# A minibinder against a bacterial NAD(P)H dehydrogenase (quinone)

The starting design is a helical minibinder of 93 residues that lays its fifth helix across its target, a bacterial NAD(P)H dehydrogenase (quinone). All structures and binding effects here are computed predictions, not laboratory measurements.

Target sequence: MSTILVTGASGHLGRLTLRHLLERRPASELVGLARDPEKAADLAALGIEIRTGDYFDPDALTRAFAGVEKVLLVPTHAFTDRQTQHANVIAAAETAGVEQLVYTPIIRKAGSRFELPQVTEPDAFTVQTLAASGLRSTILGHPPYLENLPFYIGSEAFESGVRVPAGDGKVASATRADLAEAQAVVLTERGHEGKTYALHGGPPVSFADVAEILSEIRGTTVRYVPLSEEEYVERMIAGGLPEPAAAFALSWVRAINGGEWDEQPGDLERLLGRTPTTPAEHLRG

Starting binder sequence: MKRLKRLIEENLAESPPEEQAIFRKVLELHDEFMAEKDPDMPYDKAFEQFVLRVVRTIPLEDFLVVFEFFTKKGVLDTMDDLFELMSLFLKRK

Predicted complex (target, then binder):
């Protein structure tokens, strides 16, 4: 009997992953880890055991991992102590006798100079800690998610245009649903142990391409309006974002414009056995 | 959202006096929202609408106190939760 545990089960990615796992394994072999079981009641109604744990309480994590063969570590959010939380998960998984841990960092090109605050360094730390552990590891690198595009360009792009810092880099974003399906494939099939994947979606698009796609959907022009970085941050703050969140948004836009995630789908397409959801398909709804 | 209310009530009892007003206001907003919402509304949508009401009502510096509490208690846990919150701030005006 092989039990698979998914952390962050009440979040979108974790929830979708457990739903895809149910298509491949009986619910009796699946566990969701959630801080609040009430938020995961829909999964429990499907027969998935929901365990609780606190990432700052290693003994609680060790108990939560009892009987678990494989763990998917869904990253904790950027404005917390991710390094301590992830180190505790890795240590507890080892103590509990977990055989494999799958981690989903954000893809980073070799030699990249782009820094995502509270993401880049904690991801590198987590990958290194996992590599130094006794666990068999699988790294599923994620691109930016298509669902997060409104955060970068604002929710009013149809009305006011795609207003971002100037740049022509492309991004091969993926949907959470496609990434969750790929995660379920990796967790249920042999042969992924020790592997590193880069789960670029696609096709790669620039912010100007996004404006073109939105124009096609609307039936009238949605403009691409390049800004300075200072203008972008000022607009995001004026639109309601706290300054740290605006700076966070800028860091992702810089990396997109720099081509950090500009590769074609390869690993994601192979794991899915189909073409990933395109930006146009996602944006049309 | 009963667990969320209990967490806020417990935190209020332990908070310094200057923060107690913040959590009292958050509790007031919670109770008002729960009385007004569709009883069949799914948890995740109810949570989103409640948080939107909070970010629209209280000053940012007060919300940072609430943010630290939500992070500590795992109310905000994953990157998805963070992006959703940041997106709600774009809707508050």
């Amino acid at each position: 009997m092989s039990t698979i545990l998914v952390t962050g089960a009440s979040g979108h990615l974790g929830r979708l992953t457990l739903r895809h796992l149910l298509e491949r394994r009986p619910a009796s072999e699946l566990v969701g880890l959630a801080r609040d079981p009430e938020k995961a009641a829909d999964l429990a109604a499907l027969g998935i055991e929901i365990r609780t744990g606190d990432y700052f309480d290693p003994d609680a994590l060790t108990r939560a991992f009892a009987g678990v063969e494989k763990v998917l570590l869904v990253p904790t959010h950027a404005f917390t102590d991710r390094q301590t939380q992830h180190a505790n998960v890795i240590a507890a998984a080892e103590t509990a006798g977990v055989e494999q841990l799958v981690y989903t960092p954000i893809i980073r090109k070799a030699g990249s100079r782009f820094e995502l605050p509270q993401v880049t360094e904690p991801d590198a730390f987590t990958v290194q800690t996992l590599a130094a552990s006794g666990l068999r590891s699988t790294i599923l690198g994620h691109p930016p998610y298509l669902e997060n595009l409104p955060f970068y360009i604002g929710s009013e792009a149809f009305e006011s245009g795609v207003r971002v810092p100037a740049g022509d880099g492309k991004v091969a974003s993926a949907t959470r649903a496609d990434l969750a399906e790929a995660q379920a494939v990796v967790l249920t099939e042999r042969g992924h142990e020790g592997k590193t994947y880069a789960l670029h979606g696609g096709p790669p698009v620039s912010f100007a391409d996004v404006a073109e796609i939105l124009s096609e959907i609307r039936g009238t022009t949605v403009r691409y309006v390049p800004l300075s970085e200072e203008e972008y941050v000022e607009r995001m703050i004026a639109g309601g974002l706290p300054e740290p969140a605006a700076a966070f948004a800028l860091s992702w836009v810089r990396a997109i414009n720099g081509g950090e995630w500009d590769e074609q789908p390869g690993d994601l397409e192979r794991l899915l056995g189909r073409t990933p959801t395109t930006p146009a398909e996602h944006l049309r709804g | 959202m009963k667990r969320l209310k209990r967490l806020i009530e417990e935190n209020l009892a332990e908070s310094p006096p200057e923060e107690q007003a913040i959590f009292r206001k958050v509790l007031e907003l919670h109770d008002e929202f729960m009385a007004e919402k569709d009883p069949d509304m799914p948890y995740d949508k109810a949570f989103e609408q409640f948080v939107l009401r909070v970010v629209r009502t209280i000053p940012l510096e007060d919300f940072l106190v609430v943010f630290e509490f939500f992070t500590k208690k795992g109310v905000l846990d994953t990157m998805d939760d963070l992006f959703e919150l940041m997106s709600l701030f774009l809707k508050r005006k």

Along helix 5, the binder's D80 pairs with the target's R176, F83 sits among target aromatic rings, and F89 and L90 reach the target loop around L241. Helix 4 rests against the target's H77 and F79, while the binder's N-terminus lies near the target's D36 and E38.

## Where helices 4 and 5 meet the target

Should L90->Q go into affinity maturation? It is optional, since predicted binding seems unaffected. The binder's leucine, late in helix 5, packs against the target's M236 and L241. Glutamine keeps L241, gives up M236, and both touches the target's F151 and hydrogen-bonds to its backbone. The polar contact plausibly offsets the lost hydrophobic one, and the starting design remains the running best.

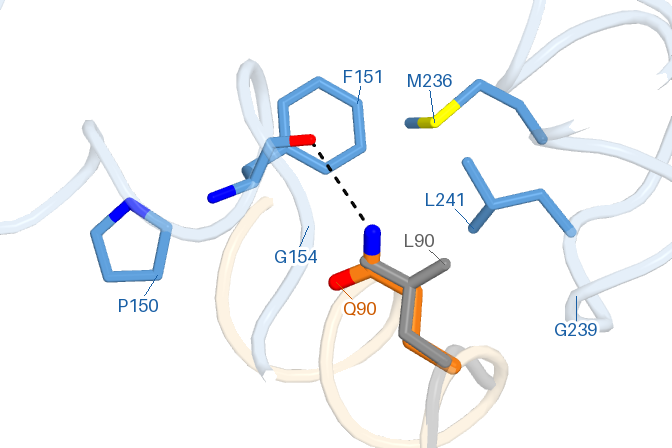
L90->Q near the target's F151, M236 and L241, with the old side chain gray, the new one orange and target residues blue. Dashes in these pictures mark polar contacts in a single prediction; only those that persist from model to model count as bonds in the text.

Is the F67->D variant a stronger binder than the running best? No, it is predicted to be far weaker. From helix 4, the binder's phenylalanine covers the target's H77 and F79, whereas aspartate only grazes H77. The binder's T71 and M79 also lose contacts with that histidine. A short, charged side chain probably cannot stand in for the ring's broad nonpolar face, so F67 stays.

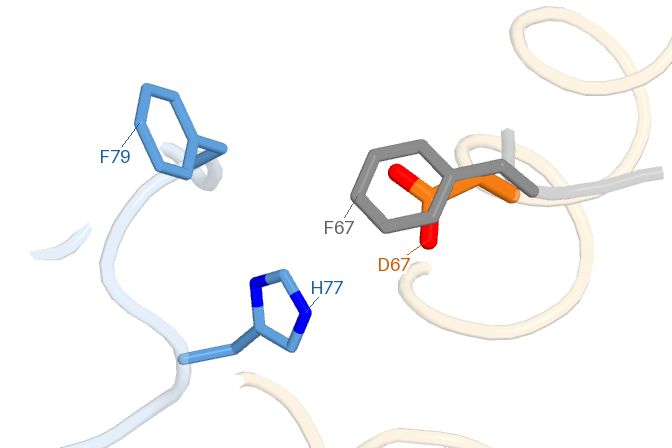
F67->D beside the target's H77 and F79.

Would we expect the F83->L variant to keep, gain or lose binding? It is likely to lose a great deal. The binder's F83 nestles among the target's N148, F151, Y152, F248 and W252, and leucine reaches only F151. Hydrophobicity alone seems insufficient: this pocket apparently needs the size and flat shape of an aromatic ring. The replacement is dropped.

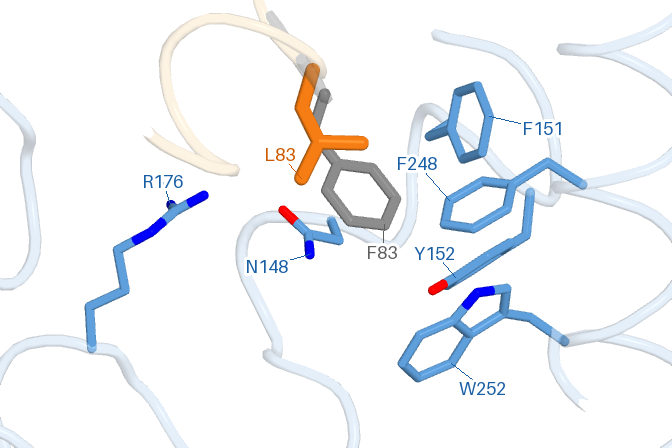
F83->L among the target's N148, F151, Y152, F248 and W252.

## The binder's N-terminus

How does R3->H alter the way the binder recognises the target? Predicted recognition is about the same. The arginine in helix 1 forms a salt bridge with the target's D36. Histidine loses that pairing but still leans on D36 and makes a backbone hydrogen bond with the target's E38. The salt bridge therefore looks dispensable, though with nothing gained overall, R3 is retained.

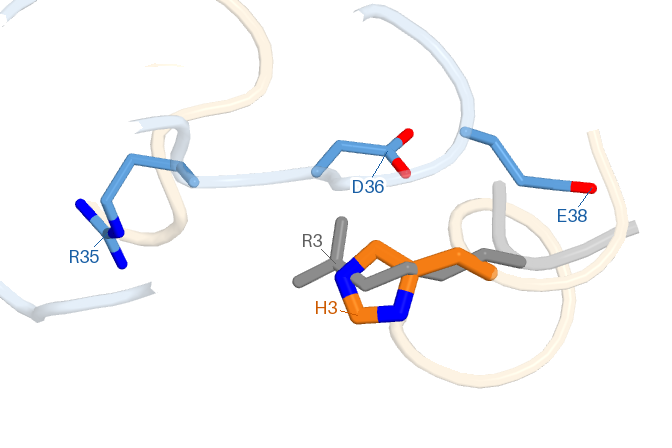
R3->H near the target's R35, D36 and E38.

## The first turns of helix 5

Where should the M79->V variant stand against the running best? Far below it in predicted binding. The binder's methionine opens helix 5 and touches the target's H77, A78 and F248. With valine, the binder cannot be placed reliably, so there are no new contacts to compare. A short, branched side chain may lack methionine's reach and flexibility, and M79 stays.

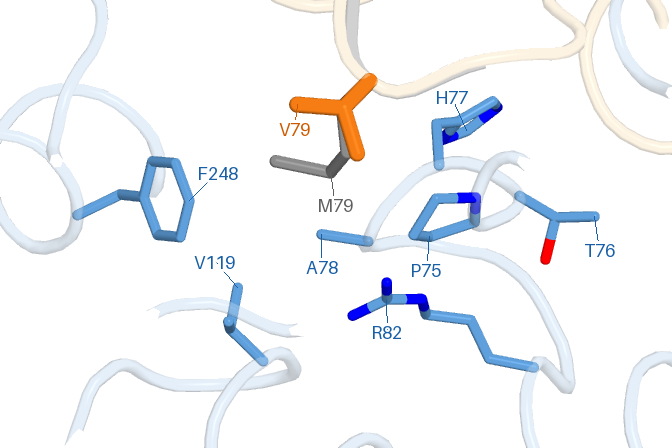
M79->V near the target's H77, A78 and F248.

Does the D80->Y variant bind the target more tightly than the running best? No, computed binding is far weaker. The binder's aspartate accepts hydrogen bonds from the backbone of the target's H12 and L13 and forms a salt bridge with R176. The tyrosine variant has no dependable docked position. Backbone NH groups and a nearby arginine suit a compact carboxylate, and a bulky neutral ring presumably cannot satisfy them. D80 is kept.

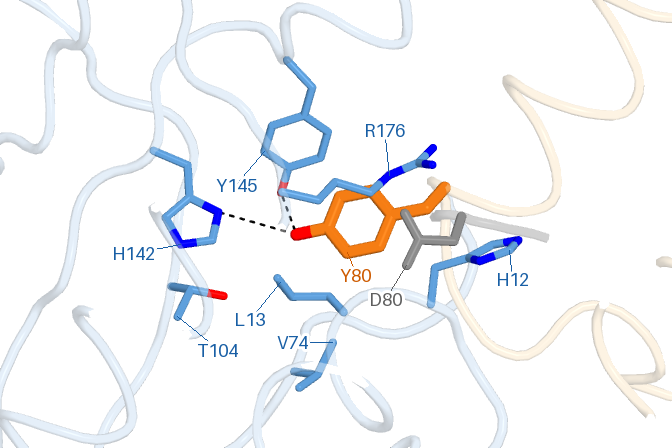
D80->Y near the target's H12, L13 and R176.

Does E84->R deserve a place in affinity maturation? No, it seems to undermine predicted binding. Both side chains, one turn beyond the binder's D80, merely brush the target's H12. Elsewhere, D80 loses its hydrogen bond to the target's L13, and the binder's F83 and R92 each shed a contact. Positive charge near the target's R176 may unsettle this region, so the glutamate remains.

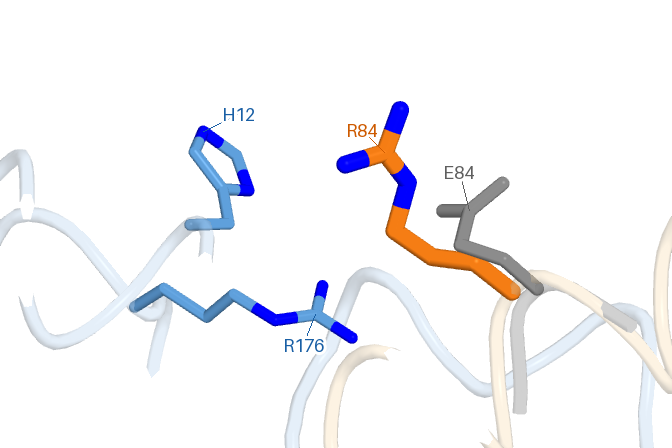
E84->R beside the target's H12 and R176.

## A binder loop away from the target

Is the P39->E variant stronger than the running best? No, the two are predicted to be about equivalent. This binder loop position makes no consistent contact with the target as either proline or glutamate. The added charge apparently has nothing to engage, and the replacement is not carried forward.

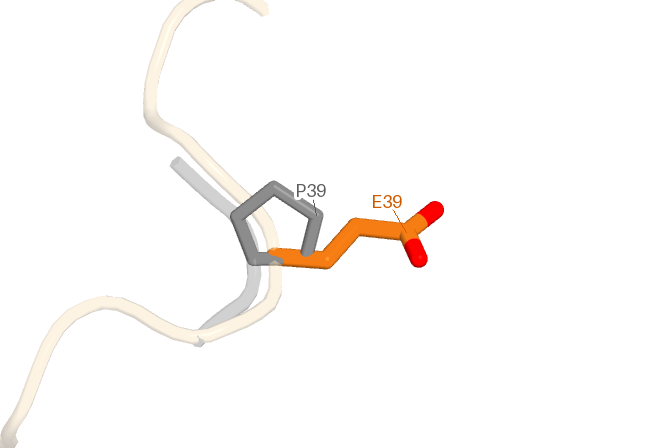
P39->E, with no target residue close enough to be drawn.

## The aromatic side chains of helices 4 and 5

Is the F67->Y variant expected to keep, gain or lose binding? It is likely to lose heavily. The binder's tyrosine still meets the target's H77 but, like the aspartate earlier, misses the target's F79. Only a hydroxyl has been added, which suggests that this spot has little room or tolerance for a polar group. Phenylalanine again stays.

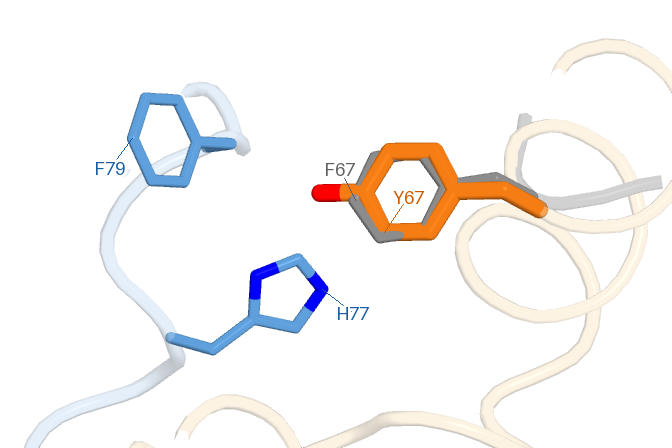
F67->Y beside the target's H77 and F79.

What does F89->R do to recognition of the target? Predicted recognition worsens sharply. The binder's phenylalanine, near the end of helix 5, lies on the target's L241 and P242. Arginine keeps L241 and hydrogen-bonds to the backbone of G240, but leaves P242. Helix 4 contacts rearrange too, and the binder's T71 loses its hydrogen bond to the target's H77. The new bond seems poor compensation for losing a ring against proline, so F89 is kept.

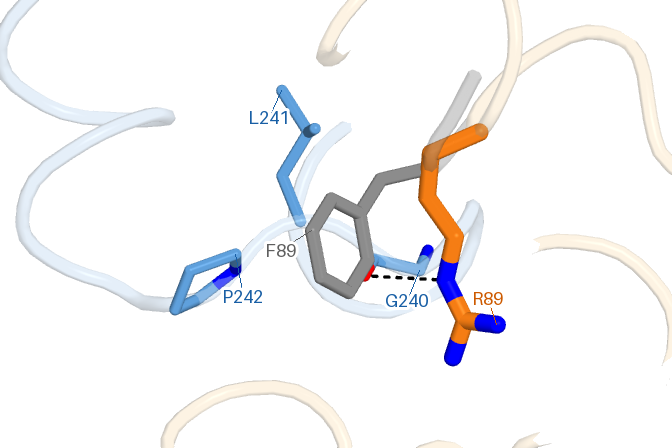
F89->R against the target's G240, L241 and P242.

How should we place the F83->Y variant against the running best? About level in predicted binding. The binder's tyrosine keeps the target's N148, F151, Y152 and F248, loses W252, and adds a hydrogen bond to Y152. Set beside leucine, this supports the idea that the ring is what matters. Unlike at binder position 67, the hydroxyl finds a partner, which may explain why it is tolerated. The running best still carries F83.

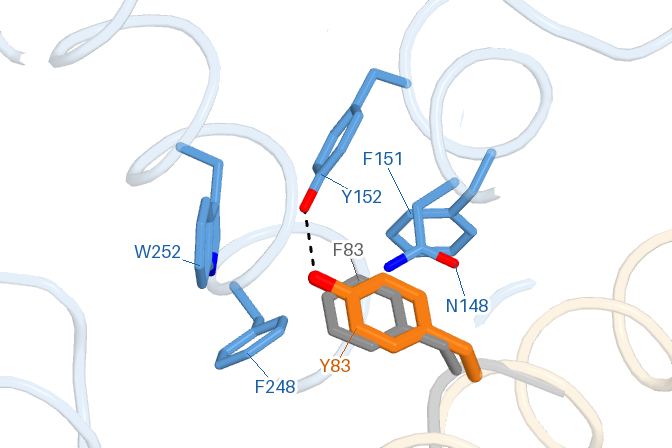
F83->Y among the target's N148, F151, Y152, F248 and W252.

## The start of helix 1

Does the K2->P variant hold the target more tightly than the running best? No, computed binding is essentially unchanged. Lysine and proline both only skim the target's E38, although the binder's M1 loses its backbone hydrogen bond to that residue. This tip of the binder seems to contribute little, and K2 remains.

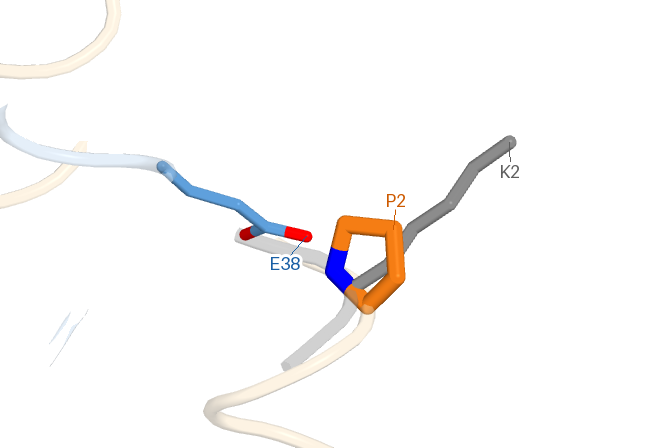
K2->P near the target's E38.

## Around the target's F151 and G240

Should S87->M be taken into affinity maturation? Yes, it seems to boost predicted binding. The binder's serine, one turn past F83, scarcely reaches the target's F151, whereas methionine packs against N148, P150 and F151. The binder's E84 also gains a salt bridge with the target's R176, while F83 loses touch with Y152. The longer nonpolar side chain probably covers surface that serine leaves bare. This variant becomes the running best.

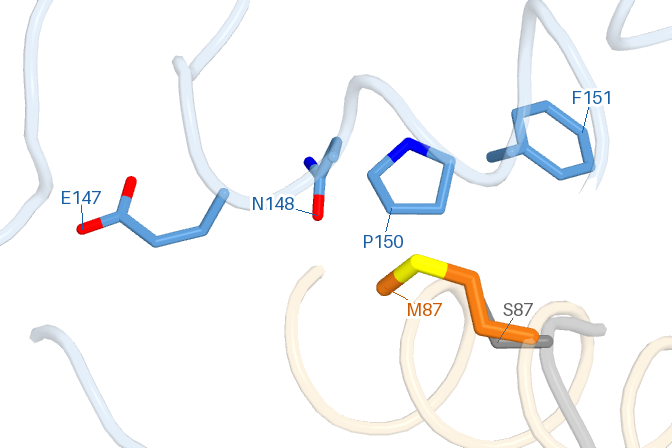
S87->M beside the target's E147, N148, P150 and F151.

Is the F63->H variant a stronger binder than the running best, which now carries M87? Yes, it is predicted to be stronger. The binder's F63, in helix 4, has no lasting contact with the target. Histidine rests on the target's G240 and hydrogen-bonds to its backbone, which a phenyl ring cannot do. Farther off, the binder's D44 gains a salt bridge with the target's R15, while R3 loses its salt bridge with the target's D36 and approaches the like-charged R35. The new hydrogen bond may therefore be only part of the explanation. H63 is carried forward.

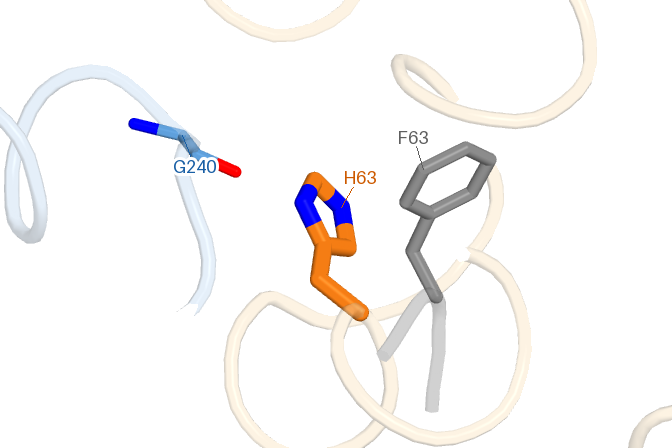
F63->H near the target's G240, with the old binder laid onto the new pose.

## The resulting complex

The best design overall combines S87->M and F63->H. It is predicted to bind far better than the starting design, with a confidently modelled interface.

Final binder sequence: MKRLKRLIEENLAESPPEEQAIFRKVLELHDEFMAEKDPDMPYDKAFEQFVLRVVRTIPLEDHLVVFEFFTKKGVLDTMDDLFELMMLFLKRK

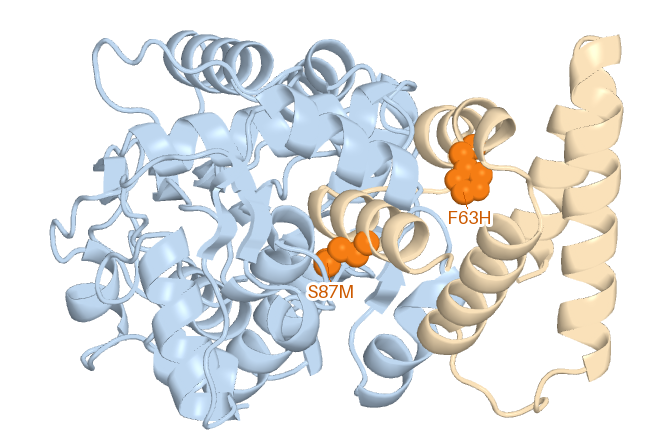
The whole final complex, with the target pale blue, the binder pale orange and the side chains that differ from the start as orange spheres.

## What this target wants from a binder

The predictions favor an interface carried by helix 5 and supported by helix 4. Binder position 83 wants an aromatic ring, phenylalanine or tyrosine, for the pocket around the target's F151 and F248. Position 80 wants aspartate facing the target's R176 and nearby backbone, and position 79 favors methionine by the target's H77 and A78. Phenylalanine suits positions 67 and 89, against the target's F79 and P242 respectively.

The computed gains come from positions that start with little or no contact: a long nonpolar side chain at 87 and a hydrogen-bonding histidine at 63. Binder positions 2, 3, 39 and 90 tolerate the replacements tried.

The predictions argue against shrinking the side chains at 79 and 83, putting a bulky neutral ring at 80 or positive charge at 84, and bringing polar groups into 67 or 89.